# Substitutions in a minibinder against the ribonuclease P protein

The target is the protein component of ribonuclease P from Sphingobacteriaceae, part of the enzyme that trims the 5′ leader from precursor tRNA.

Target sequence: MNTFKKEERLCSKKLIGELLQNGSSFLVYPFRVVWVNQPADLPRPFPAQILISVSKKRFKRANKRNYIKRLVREAYRVNKQEFLYHSLEEQNMAVAFMCSYIGNEIFTYTELEKKLKLLLERLKKEVVKSLPKV

The binder is an 80-residue miniprotein that starts as: GYAGLTLDQYEAIIKEMIRSGKSPLAETLRFQDAFVDSVLAIKGLSEAQIAQAEYIAELVAAEIKRLREQERRRSERRNQ

This is the structural model for those sequences.
Amino acid sequence: MNTFKKEERLCSKKLIGELLQNGSSFLVYPFRVVWVNQPADLPRPFPAQILISVSKKRFKRANKRNYIKRLVREAYRVNKQEFLYHSLEEQNMAVAFMCSYIGNEIFTYTELEKKLKLLLERLKKEVVKSLPKV
Amino acid sequence: GYAGLTLDQYEAIIKEMIRSGKSPLAETLRFQDAFVDSVLAIKGLSEAQIAQAEYIAELVAAEIKRLREQERRRSERRNQ
Repeated sequence: MNTFKKEERLCSKKLIGELLQNGSSFLVYPFRVVWVNQPADLPRPFPAQILISVSKKRFKRANKRNYIKRLVREAYRVNKQEFLYHSLEEQNMAVAFMCSYIGNEIFTYTELEKKLKLLLERLKKEVVKSLPKV
Repeated sequence: GYAGLTLDQYEAIIKEMIRSGKSPLAETLRFQDAFVDSVLAIKGLSEAQIAQAEYIAELVAAEIKRLREQERRRSERRNQ
């Protein structure tokens, strides 16, 4: 069964601050991603930590923002292993990222899941490309 | 600033920032924030507009990465 444990959630205020200050970013509409590598030489229960964010500027009602977050969480929960975790674990890599929904409309689950899969593939490639050469 | 521009205007500006290489990191980060806010404001983005926004985002991200590396190298030289 696919789970989504507390340790998979990005909660550290210090790390979120670093992400916003220094993170690398890309856009896979309707998502904007900001990410940083995490040290690979430390044991981690999961290779990734995610913060899901929805724009208050566009979605002023909390119930709409929470609905979008639930859809993103579910799409992530069922797809993260195949499209992100497997590769990160194989390469002994770890990432922290913020996934922001910046669409002006609420996507259907099917379209949102399709875009999230693309986002995860892109993140995987960006993290691998970020490794320094010796 | 950079608030309220069209996608075509954002594309032209980032291309000039890249060509000249003279824009500071702080200005380029403000440009990125304004660009993202503009995408949030567009209703009913077409497939072409989505592709353009993704392209602009690539250019901005690459330039910010370049500017950060440039700052890191300058800092390293000062520490000799």

The site on the target spans strand residues Ser25 to Val28 and Arg32, with loops contributing Gly23, Tyr29, Lys57, Arg58 and Ile102 to Glu105. Target helices add Gln21, Asn22, Lys115 and Arg122. The binder faces this surface with its second and third helices and the loop between them.

Nothing here comes from an assay: structures and binding effects alike are model predictions. Each step makes one substitution in the parent sequence, meaning the best design so far, and is compared with it.

## Step 1: p.Glu58Asp

Would you expect p.Glu58Asp to loosen the binder's hold on the target?

No, it is predicted to tighten it greatly. On binder helix 3, both glutamate and aspartate form a salt bridge with target Arg122. The shorter side chain may hold that charge pair with less flexibility to lose, though the contacts alone do not explain so large a gain. Asp58 enters the parent sequence.

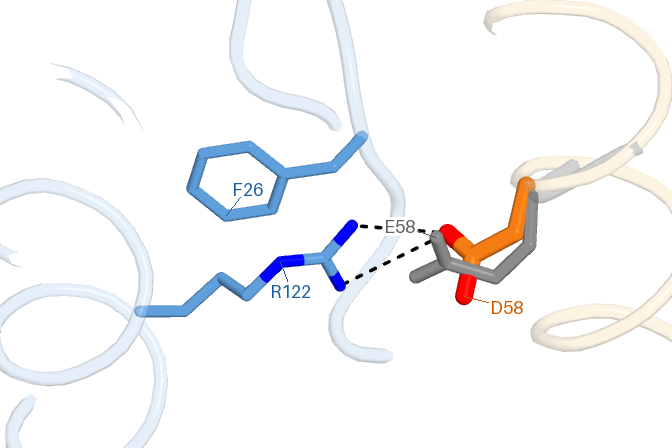
Close-up of p.Glu58Asp, with the old side chain in gray, the new one in orange and target Phe26 and Arg122 in blue. Here and below, any dashes link polar atoms that lie close in one sampled model; the text counts only contacts that most of the models share.

## Step 2: p.Val36Ile

Is p.Val36Ile a neutral change as far as binding goes?

No, it is modelled as beneficial. Valine on binder helix 2 rests against target Arg32, and isoleucine keeps that contact. Its extra carbon plausibly covers more of the arginine's hydrocarbon stem while preserving the branched shape. Ile36 is carried forward.

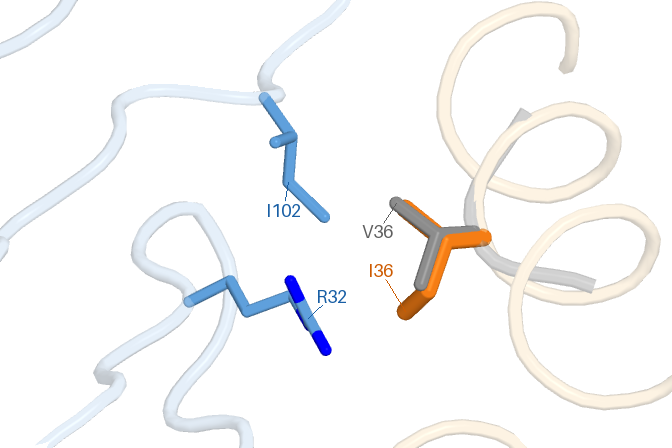
The p.Val36Ile substitution beside target Arg32 and Ile102.

## Step 3: p.Ala57Leu

How would you characterise the effect of p.Ala57Leu on binding?

It is very unfavourable: predicted binding suffers badly. Alanine on binder helix 3 sits against target Leu27, whereas the leucine variant cannot be placed reliably on the target. The helix probably lies too close to the strand to admit a larger side chain. The parent sequence keeps Ala57.

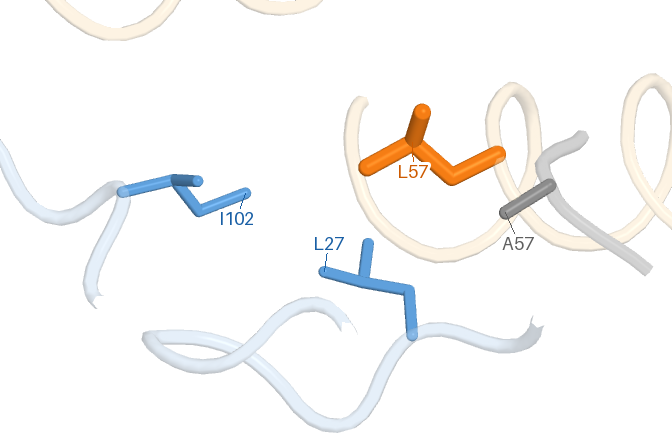
The p.Ala57Leu substitution with target Leu27 and Ile102.

## Step 4: p.Ala57Gly

What is the expected binding outcome of p.Ala57Gly?

Binding is expected to be much diminished. Without the methyl group that meets target Leu27, binder position 57 makes no lasting contact. Glycine likely leaves a gap in the hydrophobic packing and may also make helix 3 less stable. Alanine stays.

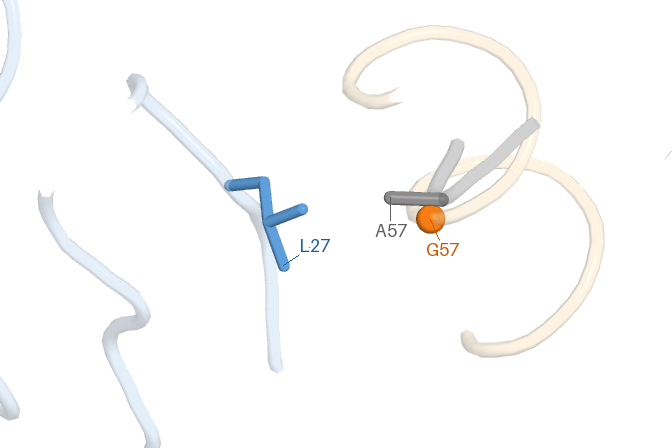
Close-up of p.Ala57Gly and target Leu27.

## Step 5: p.Glu54Arg

Does p.Glu54Arg raise, lower or preserve binding to the target?

It sharply lowers predicted binding. Glutamate on binder helix 3 lies against target Leu27 and hydrogen-bonds to the backbone of target Tyr29. With arginine, no dependable bound arrangement emerges. Replacing an acceptor with a positively charged donor may suit neither that backbone nor nearby target Lys115. The substitution is dropped.

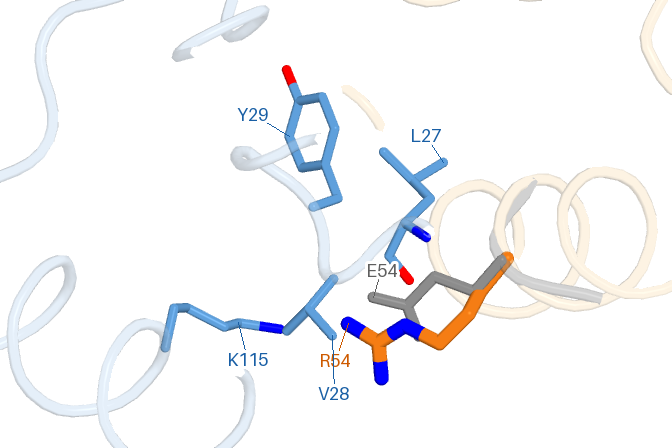
The p.Glu54Arg variant laid onto the parent's pose, with target Leu27, Val28, Tyr29 and Lys115.

## Step 6: p.Ile50Leu

Is complex formation favoured or disfavoured by p.Ile50Leu?

It is strongly disfavoured in the model. Isoleucine on binder helix 3 presses against target Tyr29, and leucine leaves the binder's placement uncertain. The two residues are equal in size and both hydrophobic, which suggests that the position of the branch matters here. Ile50 remains.

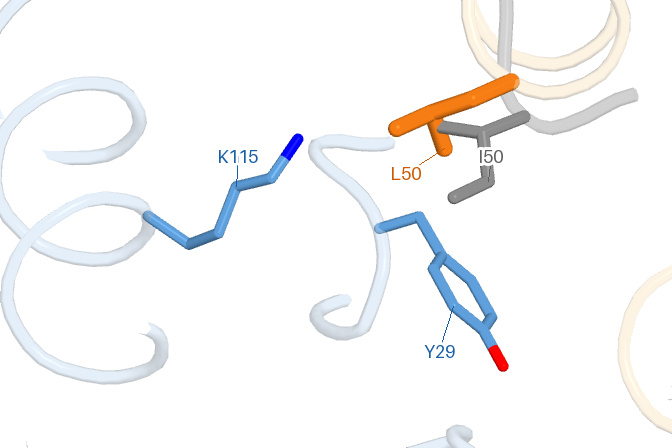
The p.Ile50Leu substitution with target Tyr29 and Lys115.

## Step 7: p.Leu45Trp

Would you expect p.Leu45Trp to weaken the binder's grip?

Yes, the computed grip is far weaker. Tryptophan in the binder's loop still touches target Tyr29, as leucine does, and the backbone of binder Leu40 gains a hydrogen bond to target Arg58. These contacts do not account for the loss, although the bulky indole might strain the loop. Leu45 is retained.

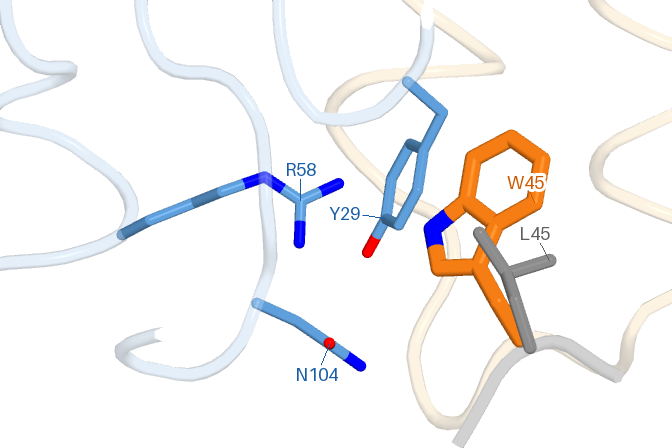
Close-up of p.Leu45Trp with target Tyr29, Arg58 and Asn104.

## Step 8: p.Gly44Asn

As far as binding goes, is p.Gly44Asn neutral?

Yes, it is predicted to be about neutral. Neither residue at this binder loop position engages the target consistently. Elsewhere, binder Ile36 comes against target Ile102 and binder Asp37 against target Lys57, without evident benefit. The parent sequence keeps glycine.

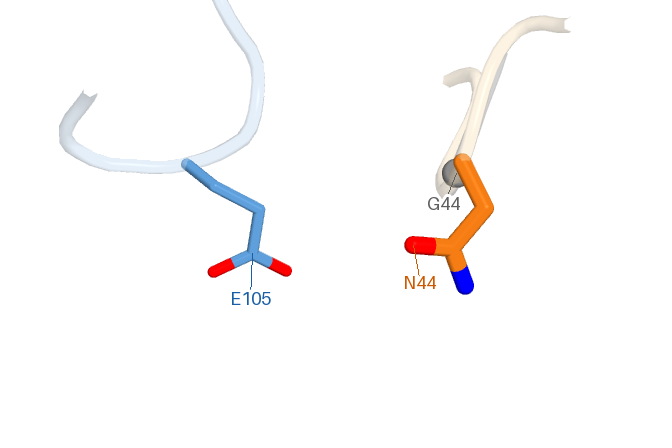
The p.Gly44Asn substitution with target Glu105.

## Step 9: p.Gln32Asn

What sort of effect does p.Gln32Asn have on binding?

The effect is unfavourable, with a large predicted loss. Glutamine on binder helix 2 hydrogen-bonds to target Ser25 and Arg32, while the asparagine variant finds no convincing position on the target. A shorter amide may fall short of these partners, with no charge to compensate. Gln32 stays.

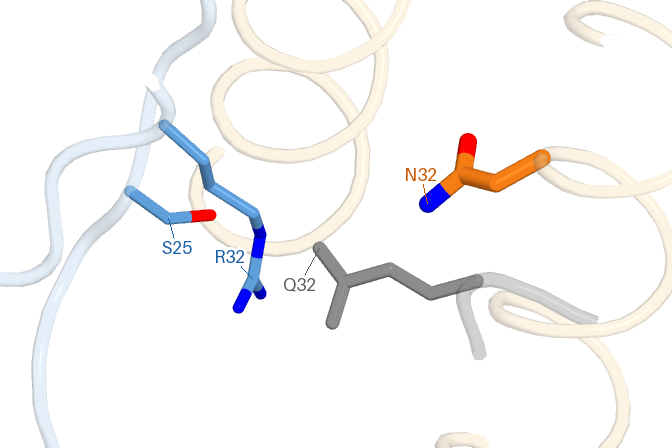
The p.Gln32Asn variant overlaid on the parent's pose, with target Ser25 and Arg32.

## Step 10: p.Glu54Ile

What is likely to happen to binding with p.Glu54Ile?

Modelled binding falls steeply. Binder Glu54 offers both contact with target Leu27 and a hydrogen bond to the main chain of target Tyr29, and with isoleucine the model cannot settle on a complex. Hydrophobic surface alone seems a poor replacement for the carboxylate. The parent sequence is unchanged.

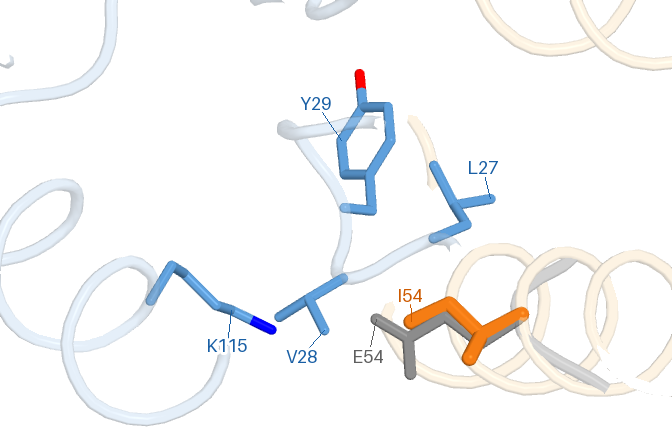
The p.Glu54Ile variant superimposed on the parent's pose, with target Leu27, Val28, Tyr29 and Lys115.

## Step 11: p.Arg68His

Is binding raised, lowered or preserved by p.Arg68His?

It is roughly preserved in the prediction. Arginine on binder helix 3 hydrogen-bonds to the backbones of target Gln21 and Gly23 and leans on target Asn22. Histidine only grazes Gln21 and Asn22. The arginine's bonds apparently add little, perhaps because water serves those backbone groups about as well. Histidine is not adopted.

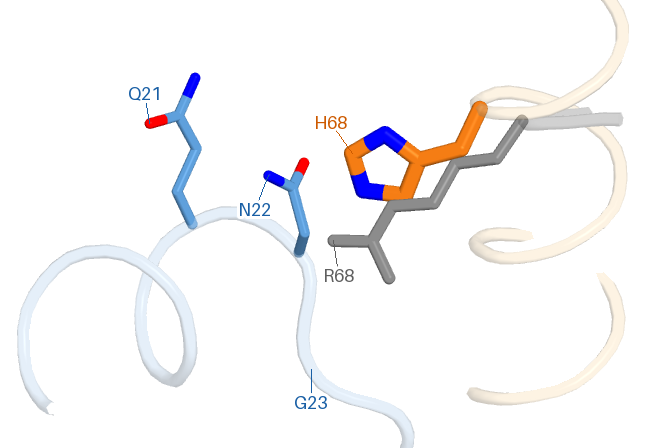
Close-up of p.Arg68His with target Gln21, Asn22 and Gly23.

## Step 12: p.Leu40Gly

Does p.Leu40Gly favour or disfavour formation of the complex?

It is predicted to favour it strongly. Leucine near the end of binder helix 2 contacts target Ser55, Arg58 and Ile102. Glycine instead makes backbone hydrogen bonds to target Arg58 and Asn104. Binder Asp37 also gains a salt bridge and a backbone hydrogen bond with Arg58, and binder Ile36 reaches Ile102.

The leucine may act as a spacer, so that removing it lets the helix settle closer to the target's loops. Gly40 joins the parent sequence.

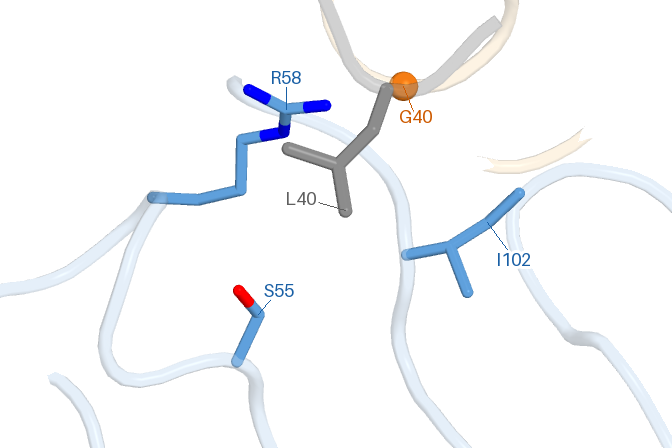
The p.Leu40Gly substitution with target Ser55, Arg58 and Ile102.

## Step 13: p.Arg68Glu

Should p.Arg68Glu loosen the hold on the target?

No, the computed hold is about the same. Binder Arg68's bonds to the backbones of target Gln21 and Gly23 give way to faint contact with target Gln21 and Asn22. Meanwhile, binder Glu54 gains a salt bridge to target Lys115. Tolerance of a charge reversal again suggests that position 68 contributes little. Arginine is kept.

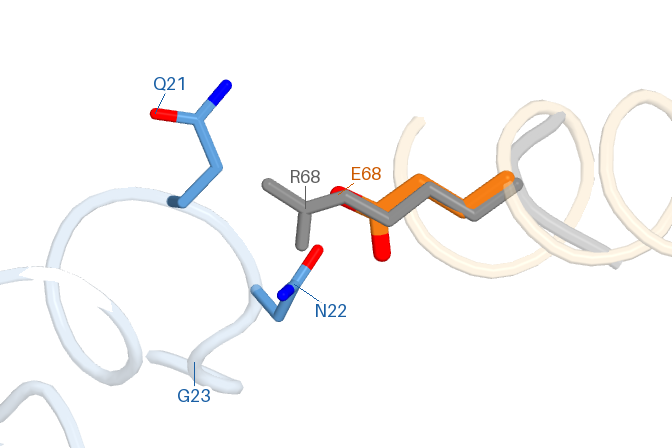
The p.Arg68Glu substitution beside target Gln21, Asn22 and Gly23.

## Step 14: p.Ile42Thr

Does p.Ile42Thr count as a neutral change for binding?

Yes, predicted binding hardly moves. This binder loop residue hydrogen-bonds to target Asn104 through its backbone, and threonine does the same. That is probably why a smaller, more polar side chain makes so little difference. The parent sequence retains Ile42.

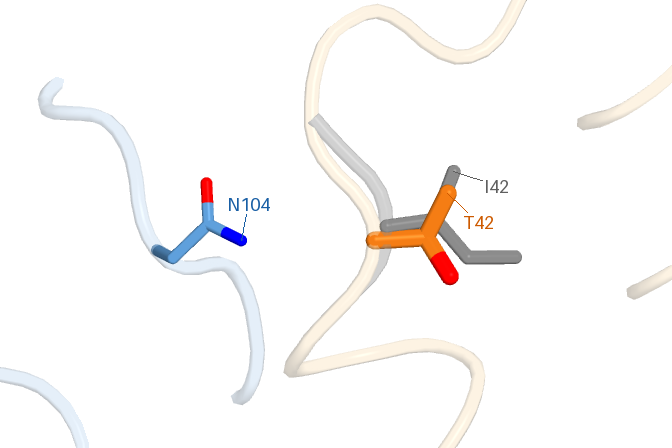
Close-up of p.Ile42Thr and target Asn104.

## Step 15: p.Glu54Tyr

How is the effect of p.Glu54Tyr on binding best described?

It is unfavourable: computed binding suffers greatly. Tyrosine keeps glutamate's contacts with target Leu27 and Val28 and the bond to the target Tyr29 backbone, and adds packing against Tyr29. Binder Asp33 gains a salt bridge to target Arg32, but binder Gln32 loses its bond to target Ser25.

The ring may shift the binder slightly. Since arginine, isoleucine and tyrosine all fare poorly, the common cause may be loss of the negative charge near target Lys115. Glu54 stays.

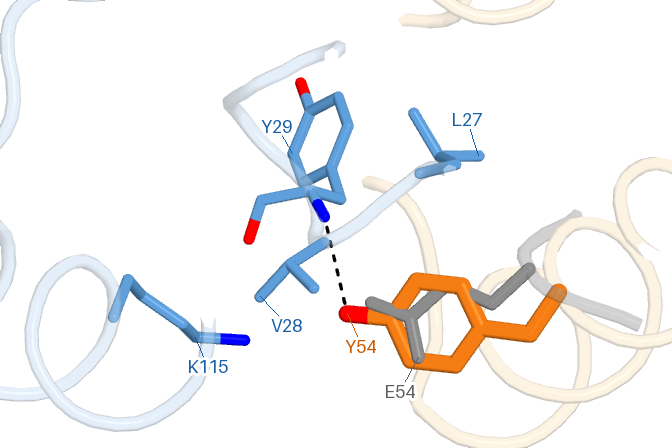
The p.Glu54Tyr substitution with target Leu27, Val28, Tyr29 and Lys115.

## Step 16: p.Asp58Pro

What binding outcome would you expect from p.Asp58Pro?

The prediction is much weaker binding. Binder Asp58's salt bridge to target Arg122 disappears, and proline merely brushes target Ser25 and Arg122. Binder Gln32 loses its bond to Ser25, and binder Arg68 lets go of target Asn22 and Gly23.

New contacts from binder Glu54, Ala61 and Lys65 to target Lys115, Ser25 and Ser24, respectively, do not compensate. Proline lacks the backbone NH that a helix needs, so it probably distorts helix 3 as well as removing the charge. Asp58 remains.

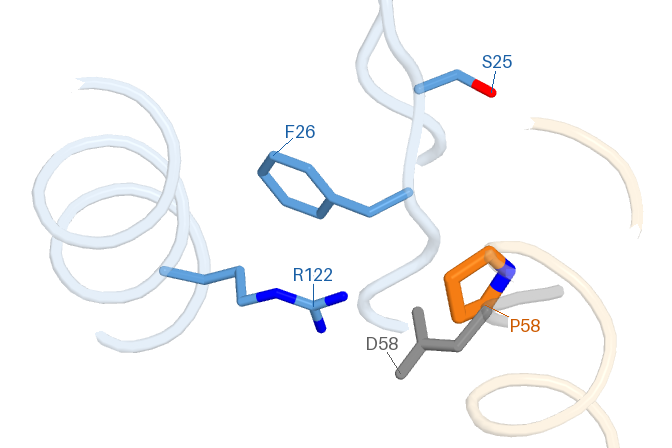
Close-up of p.Asp58Pro with target Ser25, Phe26 and Arg122.

## Step 17: p.Gln32Asp

Will p.Gln32Asp raise binding, lower it or preserve it?

It more or less preserves modelled binding. Binder Gln32's hydrogen bonds to target Ser25 and Arg32 are exchanged for a salt bridge with Arg32. Aspartate is about as short as asparagine, so its charge seems to make up for the lost reach. With no clear gain, glutamine is kept.

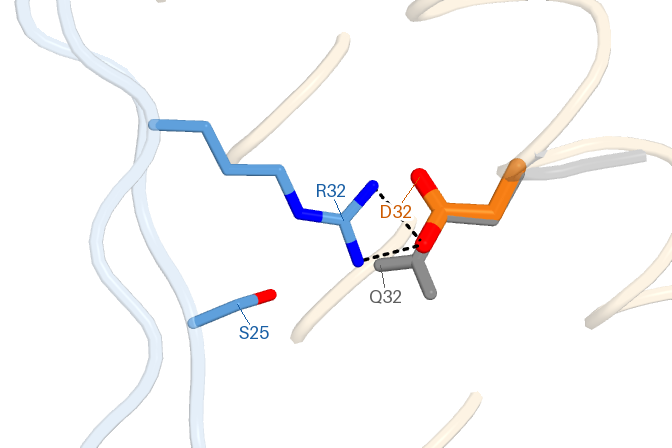
The p.Gln32Asp substitution beside target Ser25 and Arg32.

## Step 18: p.Ala41Trp

Is the complex favoured or disfavoured by p.Ala41Trp?

Neither: its predicted formation is essentially unaffected. At the end of binder helix 2, tryptophan keeps alanine's backbone hydrogen bond to target Asn104 and adds contact with target Lys57 and Arg58. However, binder Asp37 and Gly40 lose their backbone bonds to Arg58, so gains and losses may cancel. The substitution is not carried forward.

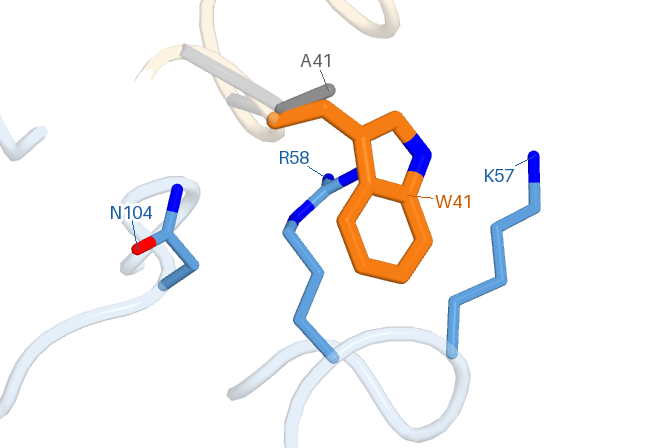
The p.Ala41Trp substitution with target Lys57, Arg58 and Asn104.

## The resulting design

The best design of the series combines p.Val36Ile, p.Leu40Gly and p.Glu58Asp. It is predicted to bind far better than the start, and its interface is modelled with confidence.

Final sequence: GYAGLTLDQYEAIIKEMIRSGKSPLAETLRFQDAFIDSVGAIKGLSEAQIAQAEYIADLVAAEIKRLREQERRRSERRNQ

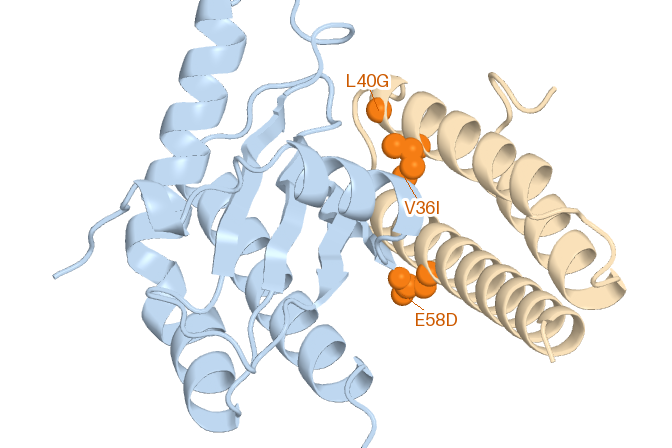
The whole final complex, with the target in pale blue, the binder in pale orange and the side chains that differ from the start as orange spheres.

## What does this target want from a binder?

The predictions favour acidic residues facing the target's basic ones. On binder helix 3, that means aspartate at 58 against target Arg122, and glutamate at 54, near target Lys115 and bonded to the target Tyr29 backbone. On helix 2, glutamine or aspartate at 32 suits target Arg32. Binder Asp37 pairs with target Lys57 and Arg58, though it is never varied.

They also favour closely fitted side chains: alanine at binder position 57 against target Leu27, isoleucine at 50 and leucine at 45 around target Tyr29, and isoleucine at 36 against target Arg32 and Ile102. Glycine is preferred to leucine at 40, where the binder's backbone meets target Arg58 and Asn104. Binder positions 41, 42, 44 and 68 tolerate the substitutions tried.

In the binder, the predictions argue against leucine or glycine at 57, replacing Glu54, asparagine at 32, tryptophan at 45, leucine at 50 and proline at 58. On this surface, neither a conservative substitution nor an added contact guarantees that predicted binding holds.